The binder covers a patch of a Bacteroidota methylated-DNA--protein-cysteine methyltransferase, a DNA repair enzyme, where helices meet surrounding loops. Small glycine and serine residues lie there among aromatic and charged side chains.

The target's sequence is: MESLLYTHLETEVGLLEIEASDEALTRVSFLFEDAPQKVSSTPLLEEAKSQFKAYFNSRLQSFDLPMEWSGTDFQKSVWQQLMDIPFGHTTSYGALAARLGDPKTVRAVGSANGKNPLAIIVPCHRVIGSAGQLVGYAGGLHRKKWLLQFEARQLSGQMSIF

The starting design, a 64-residue minibinder, is: SFYNLSLEEQEKIIAEIIRKYMGKILSGGEKLSEEAADFYFEKFTEAGFFPQVVDKVLEELINR

Predicted complex (target, then binder):
């Protein structure tokens, strides 16, 4: 029997709620109000918190956690393409639509990007406008900007040499 | 402020703004074409609106 369990993590971008079954993460979202779900401690939820802490401490650049996505096949194809955007890099809705085989699907790609169930782990914050402009993000543009700047700074620091 | 509201409340406000704006543009109950929807999708998302909300409202206008 599958039940959904929850934990929370305070981060530089606010409070995250992490939702999981016994086997996989199902949702990561920002909490904007103090009405969190009842907290549980499971090996999976503790591992997820550990990886988020490592991410925010610049020790992890990609997550290795089991996930189960709920959505249409098209939405899942978009989220899978998001997983391929490297830490500190960005792409556009247009580039994503083209990689999915139809450059005319930009609006549908943008919609699927906004419905991403797993904030940060599935890196929808790495999608920007075709001219380099920030576009809307469910966590708000200030969180999106922070995440992008944070990731870029880590890459610049890694490339710093004598 | 707007970002202190719940996500659901934020989405409702965004949707209402888009509906009001598009209502002024679409006179006489005109359907929104797919090409016009793509144009307004870009404009609204560049303004910082959530893409899933923008798409939802524009789809409503295409299909009315």

Every structure here is a computed model, and the binding outcomes are predictions drawn from those models, not measurements. Each design is compared with the parent, the best design up to that point.

## Design 1: E9K

Glu9, in the binder's first helix, has no lasting contact with the target. Lysine here is predicted to improve binding. It forms a salt bridge with the target's Glu33, which also gains hydrogen bonds to the binder's Asn4 and Ser6. Reversing the charge probably draws this end of the binder toward the acidic loop. E9K is carried forward.

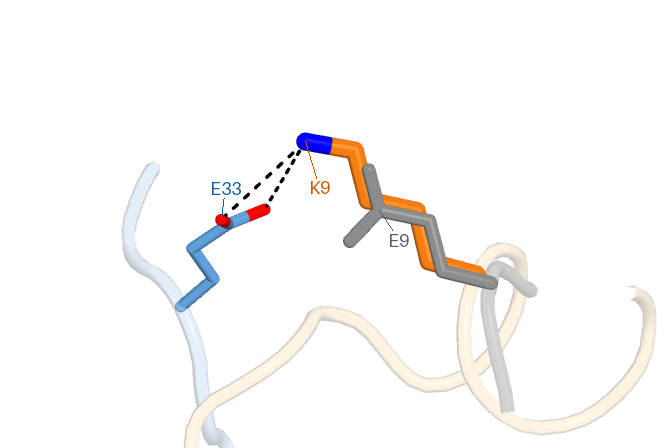
E9K beside the target's Glu33, with the old side chain gray, the new one orange and target residues blue. These views use one predicted model apiece and draw its polar contacts as dashes; the discussion ignores those that don't recur across predictions.

## Design 2: E46S

The binder's Glu46, in helix 2, rests against the target's Gln133 and hydrogen-bonds to it. The substitution is predicted to be helpful. Serine keeps the hydrogen bond, and the neighboring Thr45 gains contact with the target's Val135. A shorter side chain may let the helix settle closer to this loop. This design becomes the parent.

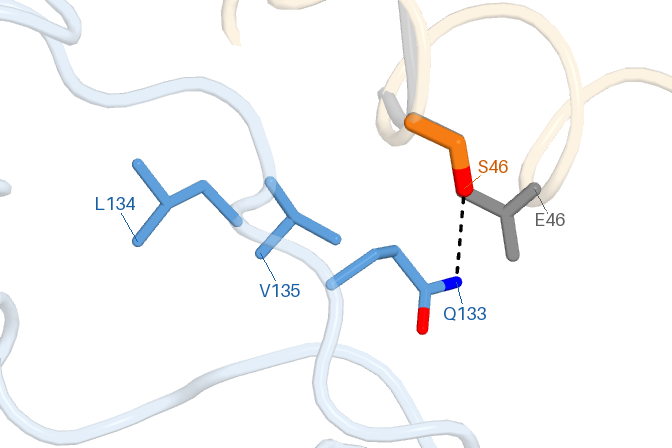
E46S with the target's Gln133, Leu134 and Val135.

## Design 3: P51Q

Pro51, in the binder's third helix, nestles against the target's Tyr93, Gly110 and Gly136. Glutamine is predicted to destabilize the complex severely, and no reliable binding arrangement emerges. Glycines allow a close approach, which likely suits a compact ring better than a long polar side chain. Proline stays.

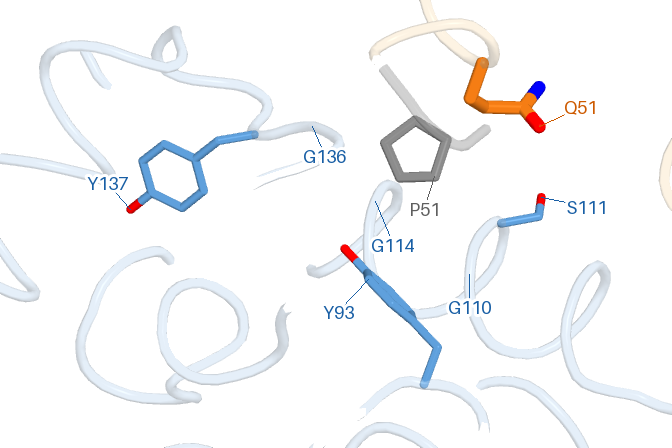
P51Q with the target's Tyr93, Gly110, Ser111, Gly114, Gly136 and Tyr137.

## Design 4: N4L

Asn4, in the binder's opening loop, makes a backbone-to-backbone hydrogen bond with the target's Glu33. Leucine is predicted to be harmless but no better. The bond persists, presumably because it does not involve the side chain. The parent is unchanged.

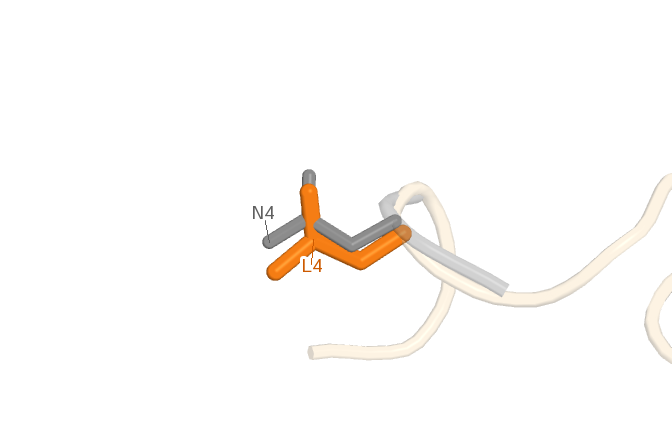
N4L, with no target residue near enough to be drawn.

## Design 5: D55L

The binder's Asp55, in helix 3, lies against the target's Arg107 and Ser111 and forms a salt bridge with the arginine. Leucine is expected to hurt badly, and the binder's placement becomes uncertain. A hydrocarbon side chain cannot hydrogen-bond, so it probably leaves these polar neighbors unsatisfied. The substitution is dropped.

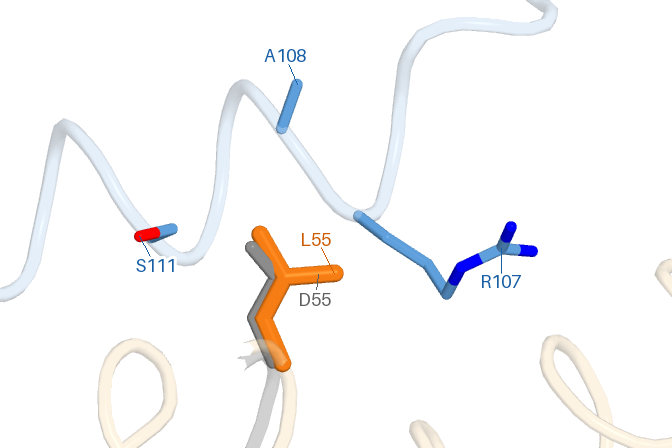
D55L with the target's Arg107, Ala108 and Ser111.

## Design 6: Y3E

Tyr3, in the binder's opening loop, leans on the target's His142. Its replacement is predicted to stabilize the complex. Glutamate only grazes the target's Phe32 in this model, so the contacts do not explain the gain. Y3E joins the parent.

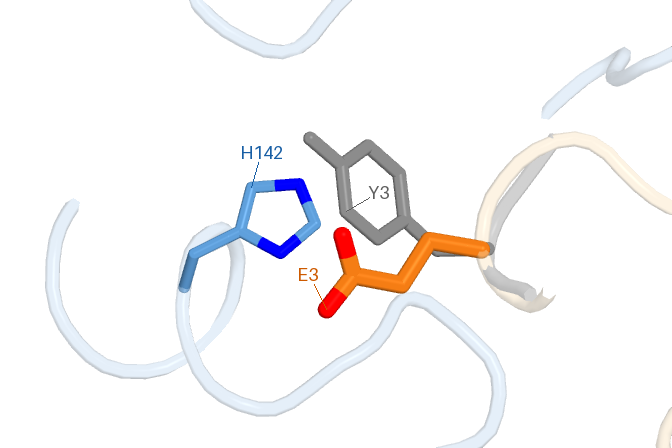
Y3E near the target's His142.

## Design 7: F41N

From helix 2, the binder's Phe41 presses against the target's Tyr93, Arg107 and Gly110. Asparagine is predicted to impair binding greatly, leaving no dependable model of the complex. A small amide probably cannot replace the broad nonpolar surface of the ring. Phenylalanine is retained.

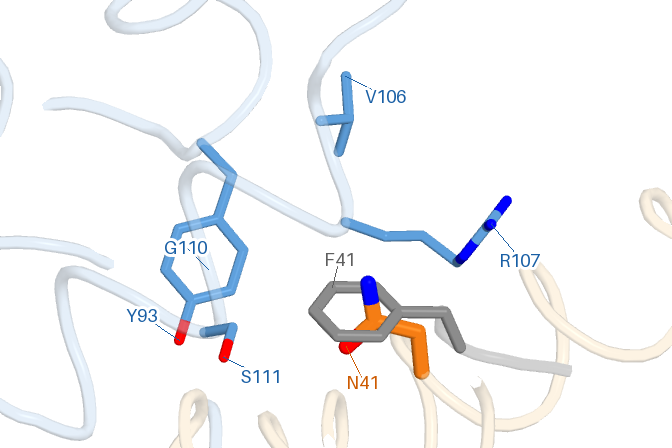
F41N, laid onto the parent's pose, with the target's Tyr93, Val106, Arg107, Gly110 and Ser111.

## Design 8: F41Y

Tyrosine adds a hydroxyl to the same ring, which sits against the target's Tyr93, Arg107 and Gly110. The substitution is predicted to be very harmful, and again the binder has no well-defined position. Aromatic character alone seems insufficient: the site may lack room or a partner for the hydroxyl. The parent keeps Phe41.

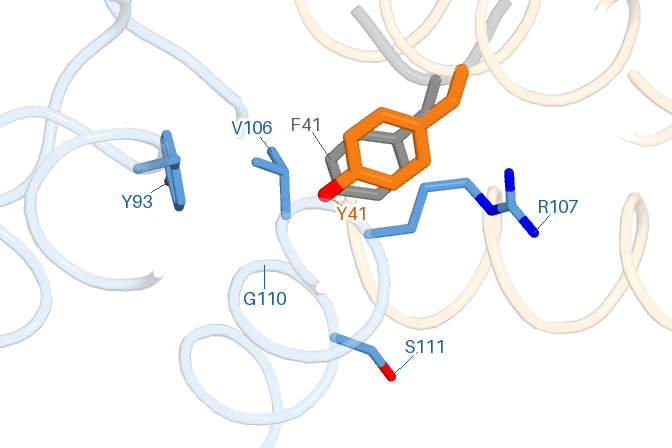
F41Y with the target's Tyr93, Val106, Arg107, Gly110 and Ser111.

## Design 9: F49Q

Phe49, in the loop between the binder's second and third helices, just brushes the target's Gly136. Glutamine is predicted to weaken binding sharply, and the modeled arrangement becomes unreliable. So slight a contact hardly explains this; perhaps the ring supports the binder's own fold. The parent stands.

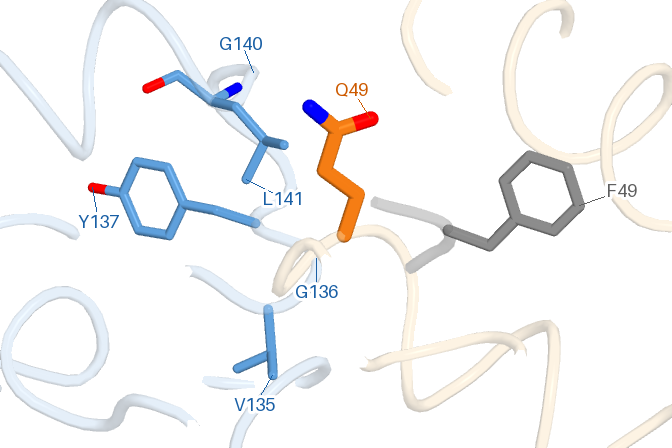
F49Q, laid onto the parent's pose, with the target's Val135, Gly136, Tyr137, Gly140 and Leu141.

## Design 10: E34P + E42A + E59D

The binder's Glu34 (helix 2) and Glu59 (helix 3) form salt bridges with the target's Arg107, and Glu34 adds a backbone hydrogen bond. Glu42 (helix 2) lightly touches the target's Ser130 and Gln133. Together, the substitutions are predicted to destabilize the complex greatly. Pro34 and Ala42 make no lasting contact, and Asp59 scarcely reaches Arg107. The lost salt bridges are a likely cause, though no single substitution can be blamed. None is kept.

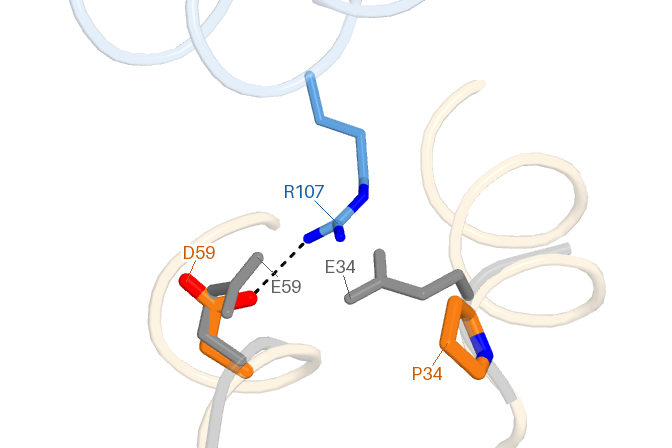
E59D and E34P around the target's Arg107.

## Design 11: I14Q + D55Q + K56E

The binder's Ile14 (helix 1) and Lys56 (helix 3) have no steady target contact, while Asp55 meets the target's Ser111 and pairs with Arg107. This combination is expected to help. Gln55 lies against both residues and hydrogen-bonds to the arginine; Gln14 and Glu56 stay clear of the target. Set beside D55L, this suggests that position 55 needs hydrogen bonding more than charge. The gain cannot be assigned to one substitution, and all three are carried forward.

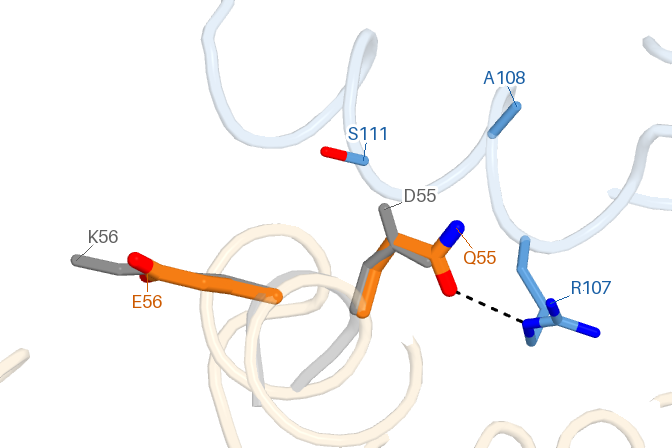
D55Q and K56E with the target's Arg107, Ala108 and Ser111.

## Design 12: D38Q

The binder's Asp38, in helix 2, forms a salt bridge with the target's Arg107. Glutamine is predicted to impair binding. It makes only glancing contact with the target's Val106 and Arg107, so here a neutral amide seems a poor stand-in for the charge. Aspartate remains.

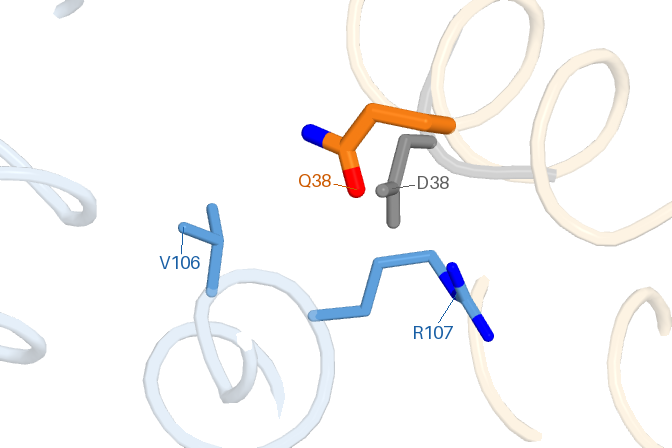
D38Q with the target's Val106 and Arg107.

## Design 13: S6P

Ser6, just before the binder's first helix, touches the target's Glu33 and shares a backbone hydrogen bond with it. Proline leaves predicted binding about the same. It lies against the target's Glu33 and Asp34, and the binder's Asn4 gains contact with Glu33, but the hydrogen bond from position 6 and the Lys9 salt bridge disappear. Gains and losses may cancel. The parent keeps serine.

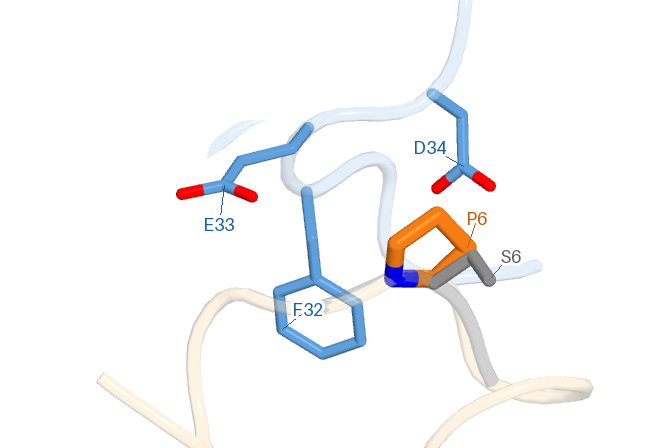
S6P with the target's Phe32, Glu33 and Asp34.

## Design 14: E34D

The binder's Glu34 holds the target's Arg107 through a salt bridge and a backbone hydrogen bond. Shortening it is predicted to be harmless, with no clear gain. Aspartate preserves both interactions, suggesting that either acid can reach. Glutamate stays.

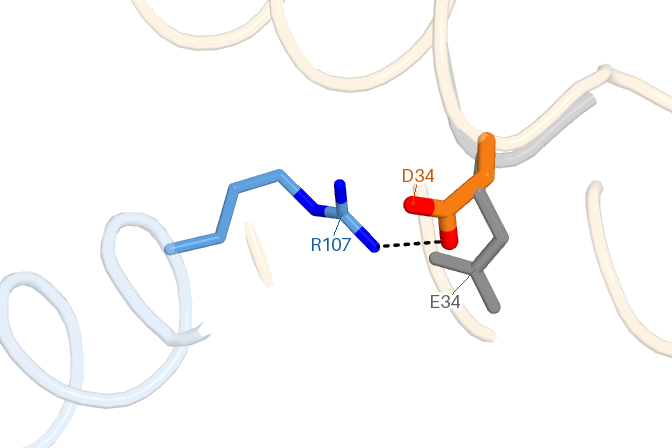
E34D beside the target's Arg107.

## Design 15: D38W

Tryptophan replaces the binder's Asp38, a salt-bridge partner of the target's Arg107. The substitution is expected to hurt greatly. The indole rests on the target's Val106, and the salt bridge is gone. As with glutamine, the missing charge probably matters, and bulk may add to the cost. The parent is retained.

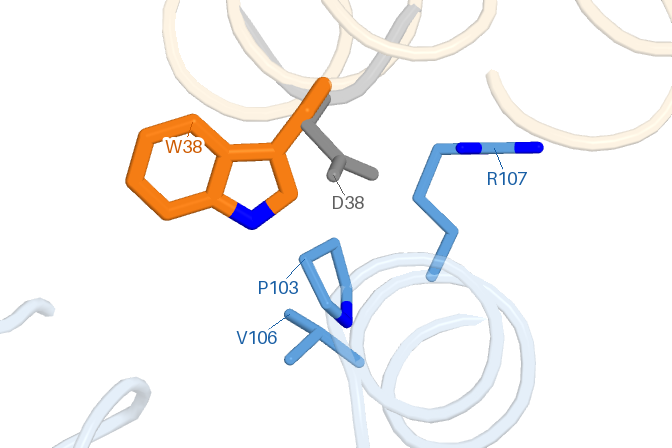
D38W with the target's Pro103, Val106 and Arg107.

## Design 16: Q52R

The binder's Gln52, in helix 3, lies across the target's Ser111, Gly114 and Lys115. Arginine is predicted to be very harmful. It touches only Lys115, probably fitting the surface less well while bringing like charges together. The substitution is not adopted.

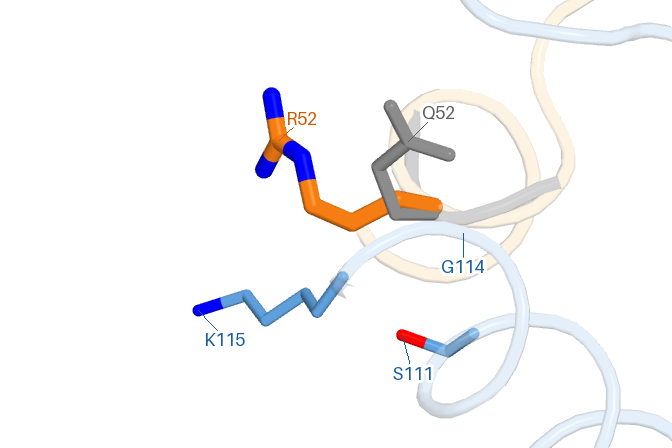
Q52R with the target's Ser111, Gly114 and Lys115.

## The final design

The best overall is design 11, which carries Y3E + E9K + I14Q + E46S + D55Q + K56E. It is predicted to bind far better than the starting design, and its interface is modeled with confidence. In this model, the binder's Glu3 hydrogen-bonds to the target's His142.

Its sequence is: SFENLSLEKQEKIQAEIIRKYMGKILSGGEKLSEEAADFYFEKFTSAGFFPQVVQEVLEELINR

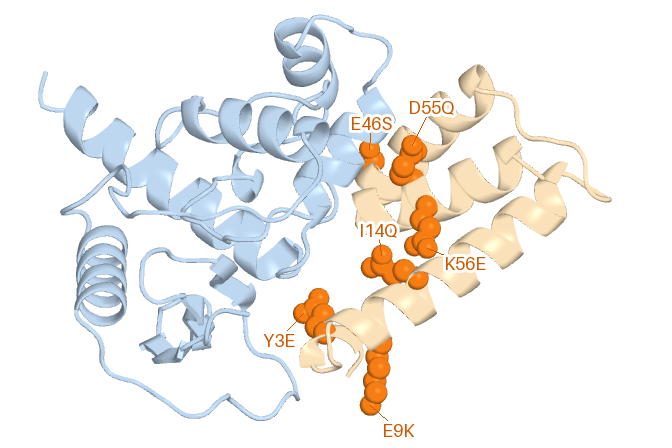
The final complex, with the target pale blue, the binder pale orange and side chains that differ from the start as orange spheres.

## What this target wants

The predictions favor a close, nonpolar fit around the target's Tyr93 and Gly110, supplied by the binder's Phe41 and Pro51. They also favor keeping the binder's Phe49, despite its slight contact. The polar replacements tried at these positions, even tyrosine at 41, are best avoided.

Around the target's Arg107, the models favor acids and hydrogen-bonding groups. On the binder, that means aspartate at 38, either acid at 34, and a polar residue such as glutamine, rather than leucine, at 55. Glu59 also pairs with the arginine, though it is never varied alone. Beside the target's Lys115, neutral glutamine is preferred to arginine at binder position 52.

At the edges, predicted binding benefits from the binder's Lys9 facing the target's Glu33, a small Ser46 beside the target's Gln133, and glutamate at position 3. Binder positions 4 and 6 tolerate the substitutions tried, and appear more forgiving than the center of the interface.